A phenylalanine on a strand near the N terminus marks this site, alongside helices that mix leucine and isoleucine with lysine and arginine. The target is the addiction module toxin RelE from Candidatus Roizmanbacteria, and the binder is a 120-residue nanobody. Every structure and every verdict on binding here comes from computation, with nothing measured at the bench.

Target sequence: MRTLVFTEKALKDLQKLDKLAKRRIIKTLHQFRLDDQEALPLTGSWKNWYKLRVGNYRILLTKERNNIWIVGYLRHRKEVYKKK

Starting nanobody: QLQLQESGPGLVKPSETLSLTCTVSGGSVSGKYVTLSWIRQPPGKGLEWIGHIFGGEDTDYNPSLKNRVTISVDTSKNQFSLKLSSVTAADTAVYYCARWDLRGGGSYSRGQGTLVTVSS

Numbering runs sequentially along each chain, without an antibody scheme. Each round edits the parent sequence, meaning the best design so far.

Round 1 changes Tyr33 to His in CDR1 and Gly105 to Leu in CDR3. The tyrosine rests against target Leu11 and Gln15, while the glycine grazes target Leu4 and Val5. The pair is a predicted loss. The variant cannot be placed reliably on the target, so there are no new contacts to tell us which edit is responsible.

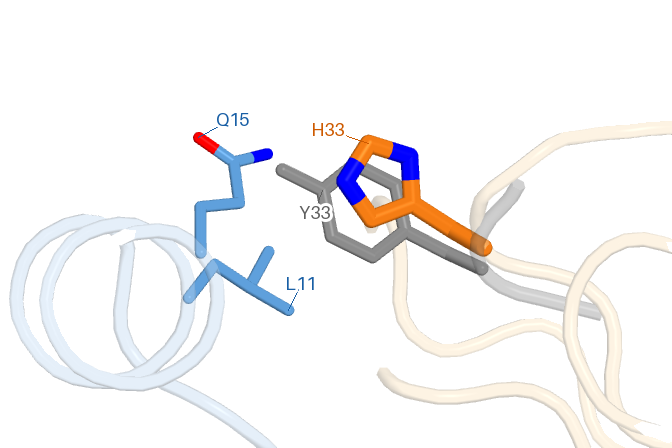
Tyr33 to His beside target Leu11 and Gln15, with the old side chain gray, the new one orange and target residues blue. Only one of the repeated predictions is pictured each time, with dashes for its possible hydrogen bonds; a bond that most other predictions lack is treated as absent in the text.

Round 2 combines Asp58 to Ser in CDR2 with Trp100 to Leu in CDR3. Asp58 only brushes target Arg23, whereas Trp100 lies against target Leu4, Phe6, Leu29, His30 and Arg33. These edits are expected to reduce affinity, and no dependable binding geometry emerges. Leucine probably cannot span strand and helix as the broad indole ring does, though the edits are not separated here.

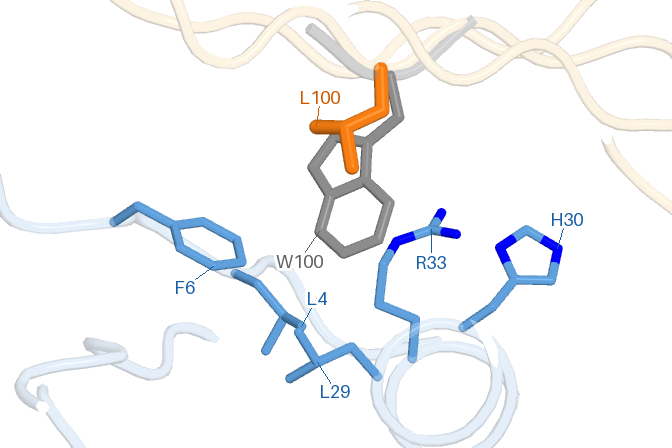
Trp100 to Leu, overlaid among target Leu4, Phe6, Leu29, His30 and Arg33.

Round 3 tries Thr59 to Met, at a CDR2 position in marginal contact with target Arg23. Predicted affinity is essentially unchanged, and the parent sequence keeps its threonine. Met59 hydrogen bonds to that arginine through its backbone, which suggests the longer side chain adds little of its own.

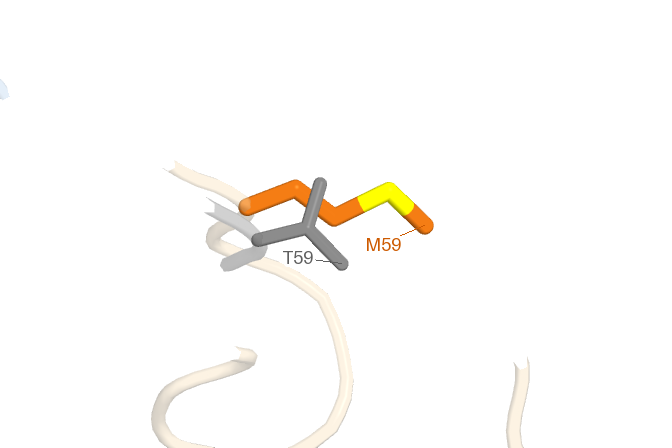
Thr59 to Met, with no target residue near enough to draw.

Round 4 takes Thr35 to Leu in CDR1, where the threonine just reaches target Ile26. The result is a predicted gain, and Leu35 enters the parent sequence. The leucine now packs against that isoleucine. Replacing a short polar side chain with a longer aliphatic one likely closes a gap and shields hydrophobic helix surface from water.

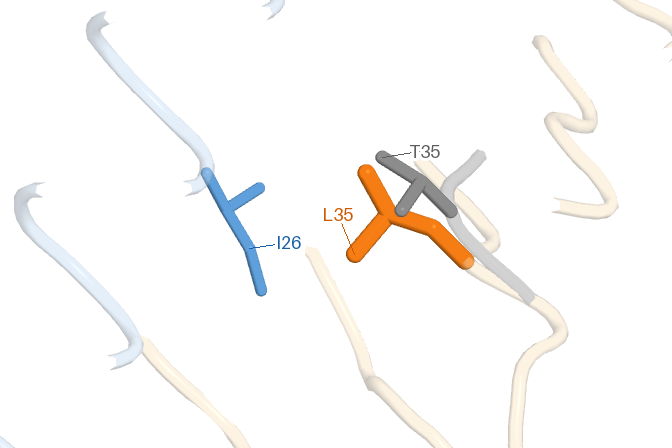
Thr35 to Leu next to target Ile26.

Round 5 edits two CDR3 neighbors, Leu102 to Val and Arg103 to His. Leu102 sits on target Phe6, and Arg103 forms a salt bridge with target Glu8 while leaning on target Leu11. The combination is predicted to destabilize the complex, and its placement is uncertain. Reach may be the problem for either edit, since valine is shorter than leucine and histidine is both shorter than arginine and mostly uncharged.

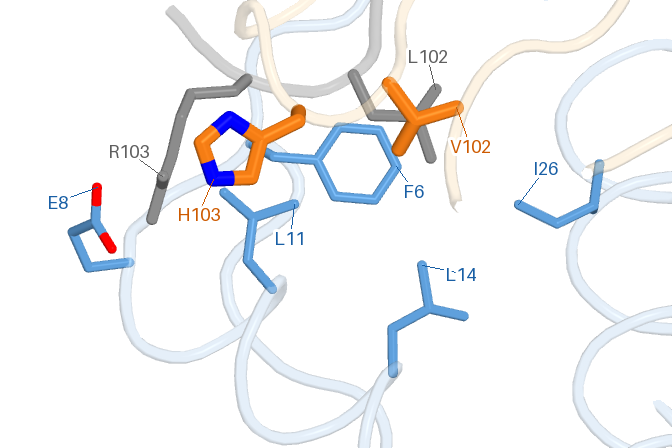
Leu102 to Val and Arg103 to His, with target Phe6, Glu8, Leu11, Leu14 and Ile26.

Round 6 changes Gly55 to Asp in CDR2, where the glycine has no consistent contact with the target. This edit is expected to enhance affinity and is carried forward. Asp55 hydrogen bonds to target Gln15, whose amide is a natural donor for a carboxylate. That bond apparently outweighs the packing lost between binder Lys32 and target Gln15, and between binder Phe54 and target Lys22.

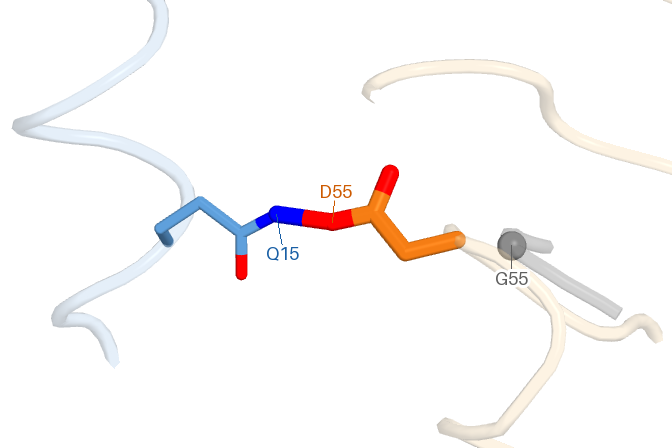
Gly55 to Asp beside target Gln15.

Round 7 pairs Leu35 to Thr with Asp60 to Thr in CDR2. Leu35 covers target Ile26, while Asp60 lies against target Lys19 and makes a salt bridge to target Arg23. A large predicted loss follows, with no trustworthy model of the complex. Undoing round 4 plausibly accounts for some of it, and removing a negative charge beside two basic residues may add to the cost.

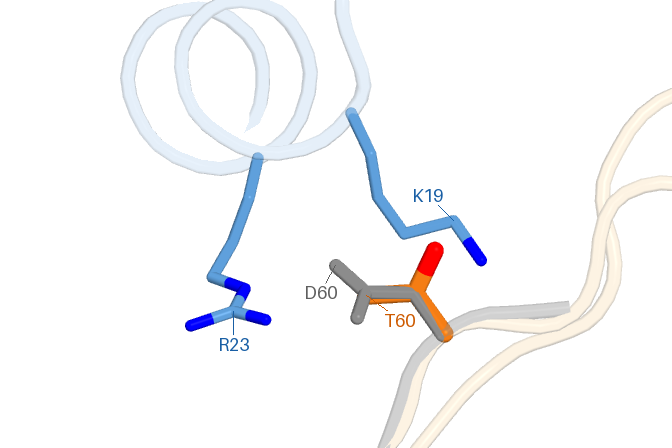
Asp60 to Thr, overlaid near target Lys19 and Arg23.

Round 8 makes two CDR3 edits, Asp101 to Glu and Gly106 to Ser. Asp101 has no lasting target contact, and Gly106 skims target Leu4. Together they are predicted to stabilize the complex, so both join Leu35 and Asp55 in the parent sequence. Ser106 hydrogen bonds to the backbone of target Leu4 and nestles against target Phe6, while Glu101 still finds no steady partner. The contacts point toward the serine, but neither edit is tested alone.

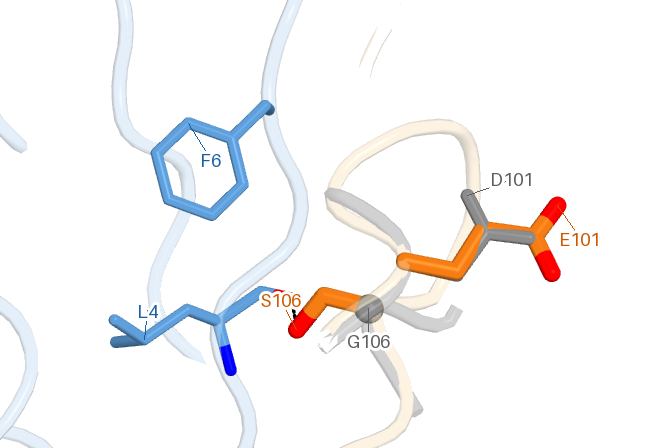
Gly106 to Ser and Asp101 to Glu, with target Leu4 and Phe6.

Round 9 tests Asp58 to Ser by itself. In the current parent sequence, Asp58 forms a salt bridge with target Lys22. The edit is expected to reduce affinity sharply. Ser58 hardly reaches the lysine, so the likely cause is a charge pair removed with nothing gained in exchange.

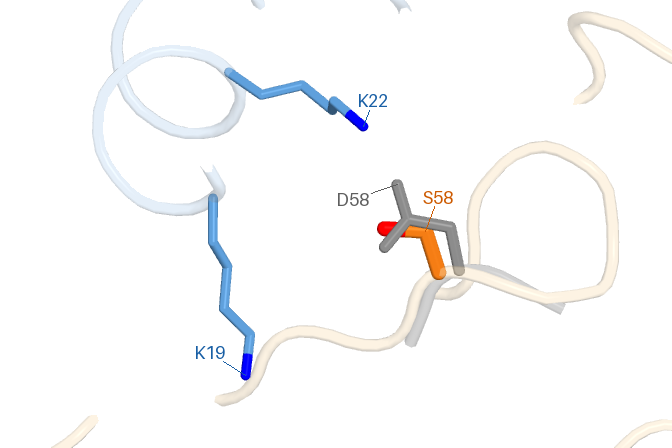
Asp58 to Ser near target Lys19 and Lys22.

Round 10 turns Arg103 to Ser, where the arginine is paired with target Glu8. This is a predicted loss. The serine keeps only a faint contact with target Leu11, presumably because it has neither the length nor the charge to engage the glutamate.

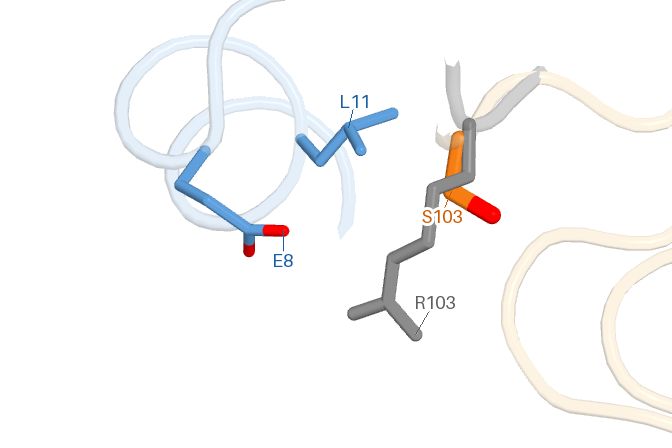
Arg103 to Ser with target Glu8 and Leu11.

Round 11 changes Asp60 to Glu. The aspartate fits against target Lys19 and Arg23 and forms a salt bridge with the latter. The edit is predicted to destabilize the complex strongly. Glu60 still touches the arginine, but the salt bridge and lysine packing disappear, as does the hydrogen bond from the binder's Thr59 backbone to target Lys19. Since the charge is unchanged, the extra methylene probably puts the carboxylate out of position.

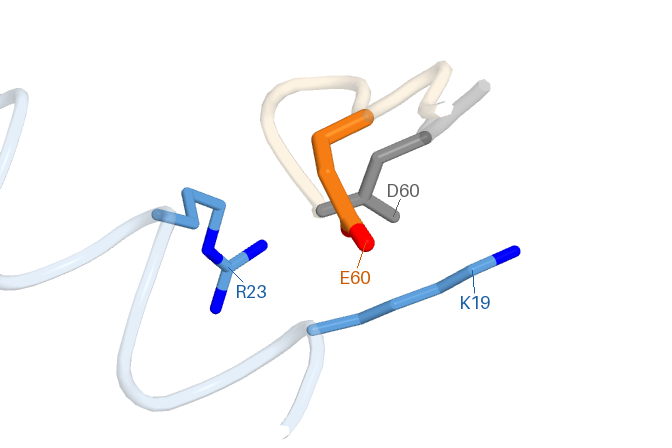
Asp60 to Glu beside target Lys19 and Arg23.

Round 12 tries Asp58 to Thr, again at the partner of target Lys22. The predicted loss is large. Thr58 settles against target Arg23 instead, and the nanobody shifts. Binder Leu35, Trp49 and His52 pick up target His30, Lys27 and Ile26 respectively, while binder Trp49, Thr59 and Leu102 let go of target Arg23, Lys19 and Leu11. The new packing seems a poor trade for the salt bridge and the earlier orientation.

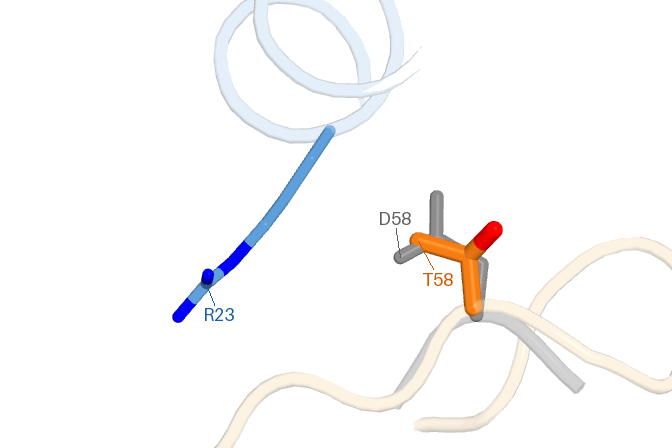
Asp58 to Thr, overlaid next to target Arg23.

Round 13 combines Gly105 to Ala with Tyr108 to Asn in CDR3. The glycine lightly contacts target Thr3, Leu4 and Val5, and the tyrosine lies against target His30 and Arg33. Affinity is expected to fall steeply. Ala105 merely grazes target Val5, and Asn108 holds no steady contact. The binder moves, with its Leu35 and Ser37 meeting target His30 and its Trp49 meeting target Lys27, at the expense of packing on target Ile26, Arg23 and Leu14. Losing the aromatic ring is a plausible cause, although the alanine cannot be cleared.

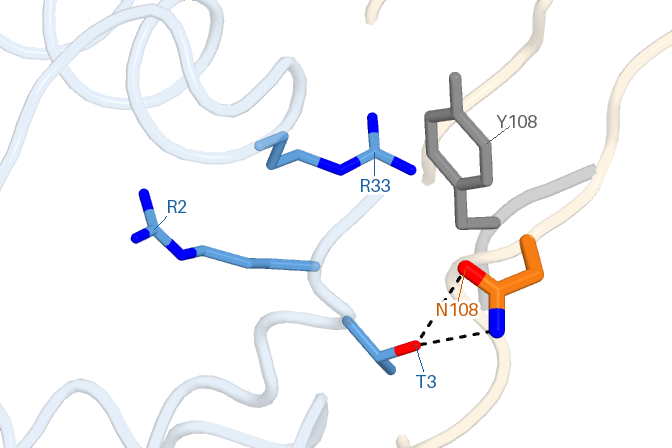
Tyr108 to Asn, overlaid with target Arg2, Thr3 and Arg33.

Round 14 applies Asp58 to Ser and Trp100 to Leu to the updated parent sequence. Here Asp58 pairs with target Lys22, and Trp100 covers target Leu4, Phe6, Leu29 and His30. The outcome is a large predicted loss with no reliable placement. Ser58 alone is costly but still gives a defined complex, so the tryptophan likely helps anchor the binder.

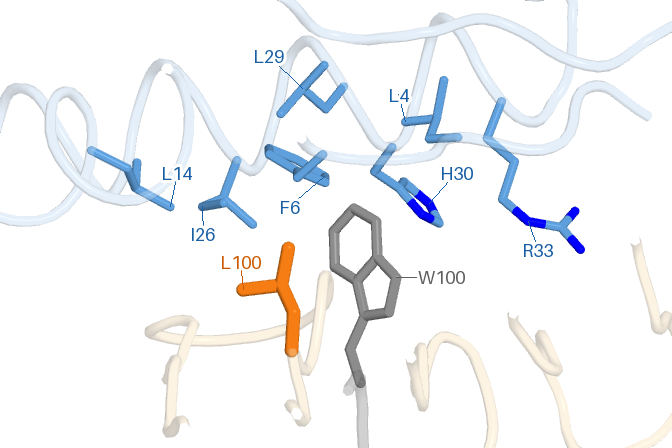
Trp100 to Leu among target Leu4, Phe6, Leu14, Ile26, Leu29, His30 and Arg33.

Round 15 changes Asp55 to Thr and Tyr61 to Phe, both in CDR2. Asp55 hydrogen bonds to target Gln15, and Tyr61 is at the fringe of target Arg23. The pair is predicted to destabilize the complex substantially. Thr55 loses the hydrogen bond, while Phe61 stays as peripheral as the tyrosine. Binder Ser106 and Tyr108 also stop packing against target Phe6 and His30. The missing bond fits round 6, though the contacts do not explain those CDR3 changes and either edit could contribute.

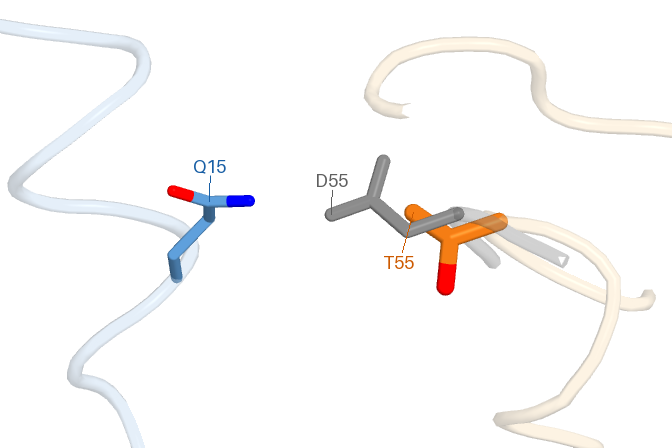
Asp55 to Thr beside target Gln15.

Round 16 joins Trp100 to Leu with Gly105 to Val. The tryptophan spans target Leu4, Phe6, Leu29 and His30, and the glycine brushes the target strand from Thr3 to Val5. This variant is expected to reduce affinity greatly. Like every Leu100 variant so far, it has no well-defined bound position, so it says little about the valine.

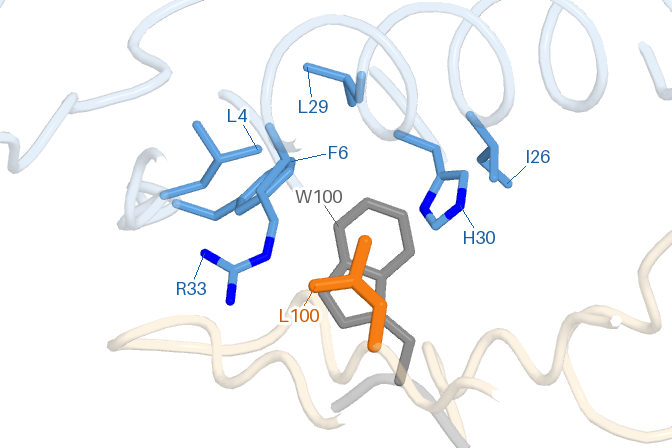
Trp100 to Leu with target Leu4, Phe6, Ile26, Leu29, His30 and Arg33.

Round 17 takes Phe54 to Glu in CDR2, where the ring now rests on target Leu14 and Lys22. It brings a large predicted loss. Glu54 gains a salt bridge to that lysine and a hydrogen bond to target Gln15, but binder Asp55 loses its own bond to the glutamine. The adjacent acids may compete for one partner, and the polar contacts apparently cannot replace the ring's hydrophobic packing.

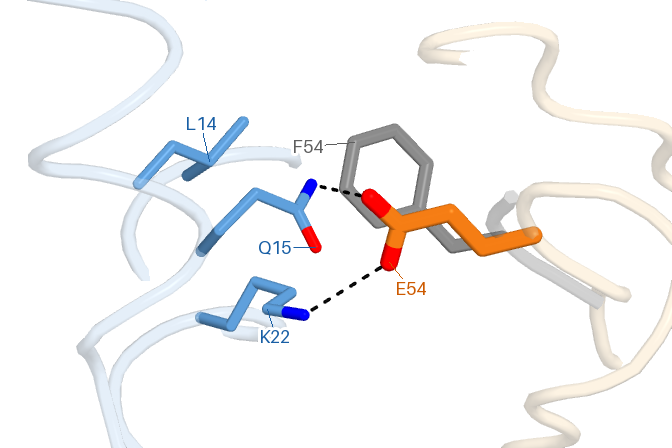
Phe54 to Glu near target Leu14, Gln15 and Lys22.

Round 18 combines Asp58 to Ser with Gly105 to Val. Asp58 has its salt bridge to target Lys22, and Gly105 sits loosely by target Thr3, Leu4 and Val5. The result is a large predicted gain, and both edits are kept. Ser58 scarcely contacts the lysine, but Val105 packs against target Val5. On either side, binder Gly104 and Ser106 gain backbone-to-backbone hydrogen bonds with target Phe6 and Leu4 respectively.

This variant differs from that of round 9 only by Val105, so the valine earns the credit in this background. Beta-branched residues favor extended backbones, and this one probably helps CDR3 pair with the target strand, more than repaying the lost salt bridge. Whether keeping Asp58 would be better still is untested.

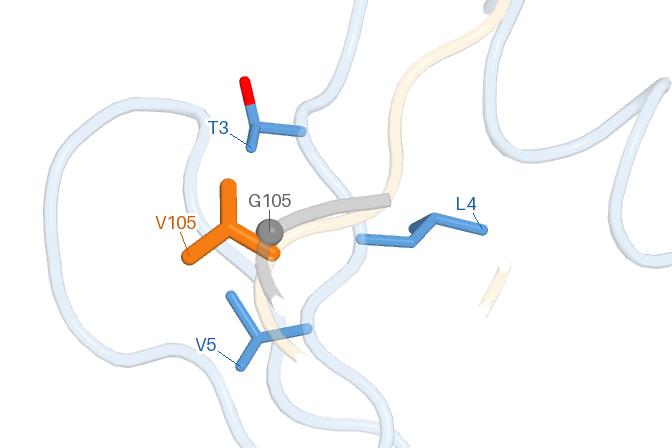
Gly105 to Val alongside target Thr3, Leu4 and Val5.

The round 18 design is the best overall, with a large predicted gain over the start and a confidently modelled interface. It carries Thr35 to Leu, Gly55 to Asp, Asp58 to Ser, Asp101 to Glu, Gly105 to Val and Gly106 to Ser.

Final nanobody: QLQLQESGPGLVKPSETLSLTCTVSGGSVSGKYVLLSWIRQPPGKGLEWIGHIFDGESTDYNPSLKNRVTISVDTSKNQFSLKLSSVTAADTAVYYCARWELRGVSSYSRGQGTLVTVSS

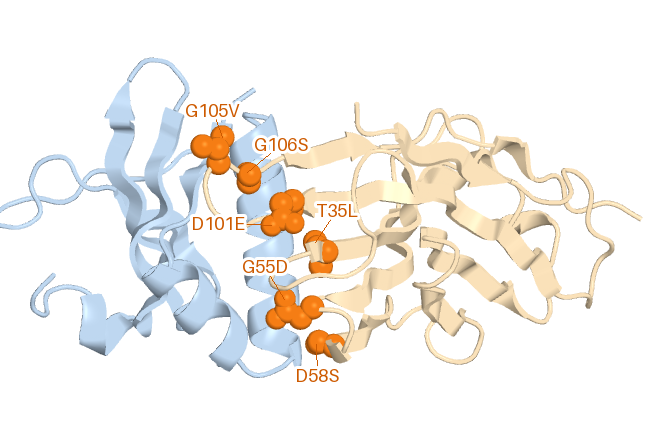
The whole final complex, with the target pale blue, the binder pale orange and side chains that differ from the start as orange spheres.

For this target, the predictions favor a CDR3 that runs along the N-terminal strand. Binder Val105 supplies packing on target Val5, flanked by backbone hydrogen bonds from binder positions 104 and 106. They also favor broad hydrophobic cover of the helices: binder Trp100 bridging target Leu4 and the Leu29 to Arg33 stretch, Leu35 on target Ile26, and Phe54 on target Leu14 and Lys22. Binder Tyr33, Leu102 and Tyr108 extend that cover, though they are only ever edited together with another position.

Among polar residues, the predictions favor a short acid at binder position 60 facing target Arg23, and another at 55 facing target Gln15. Arginine beats serine at binder position 103, although in the final model it packs against target Leu11 without the Glu8 salt bridge. The edits they disfavor are shrinking binder Trp100, trading the Phe54 ring for an acid, lengthening Asp60, and giving up Asp58 without compensation such as the strand pairing.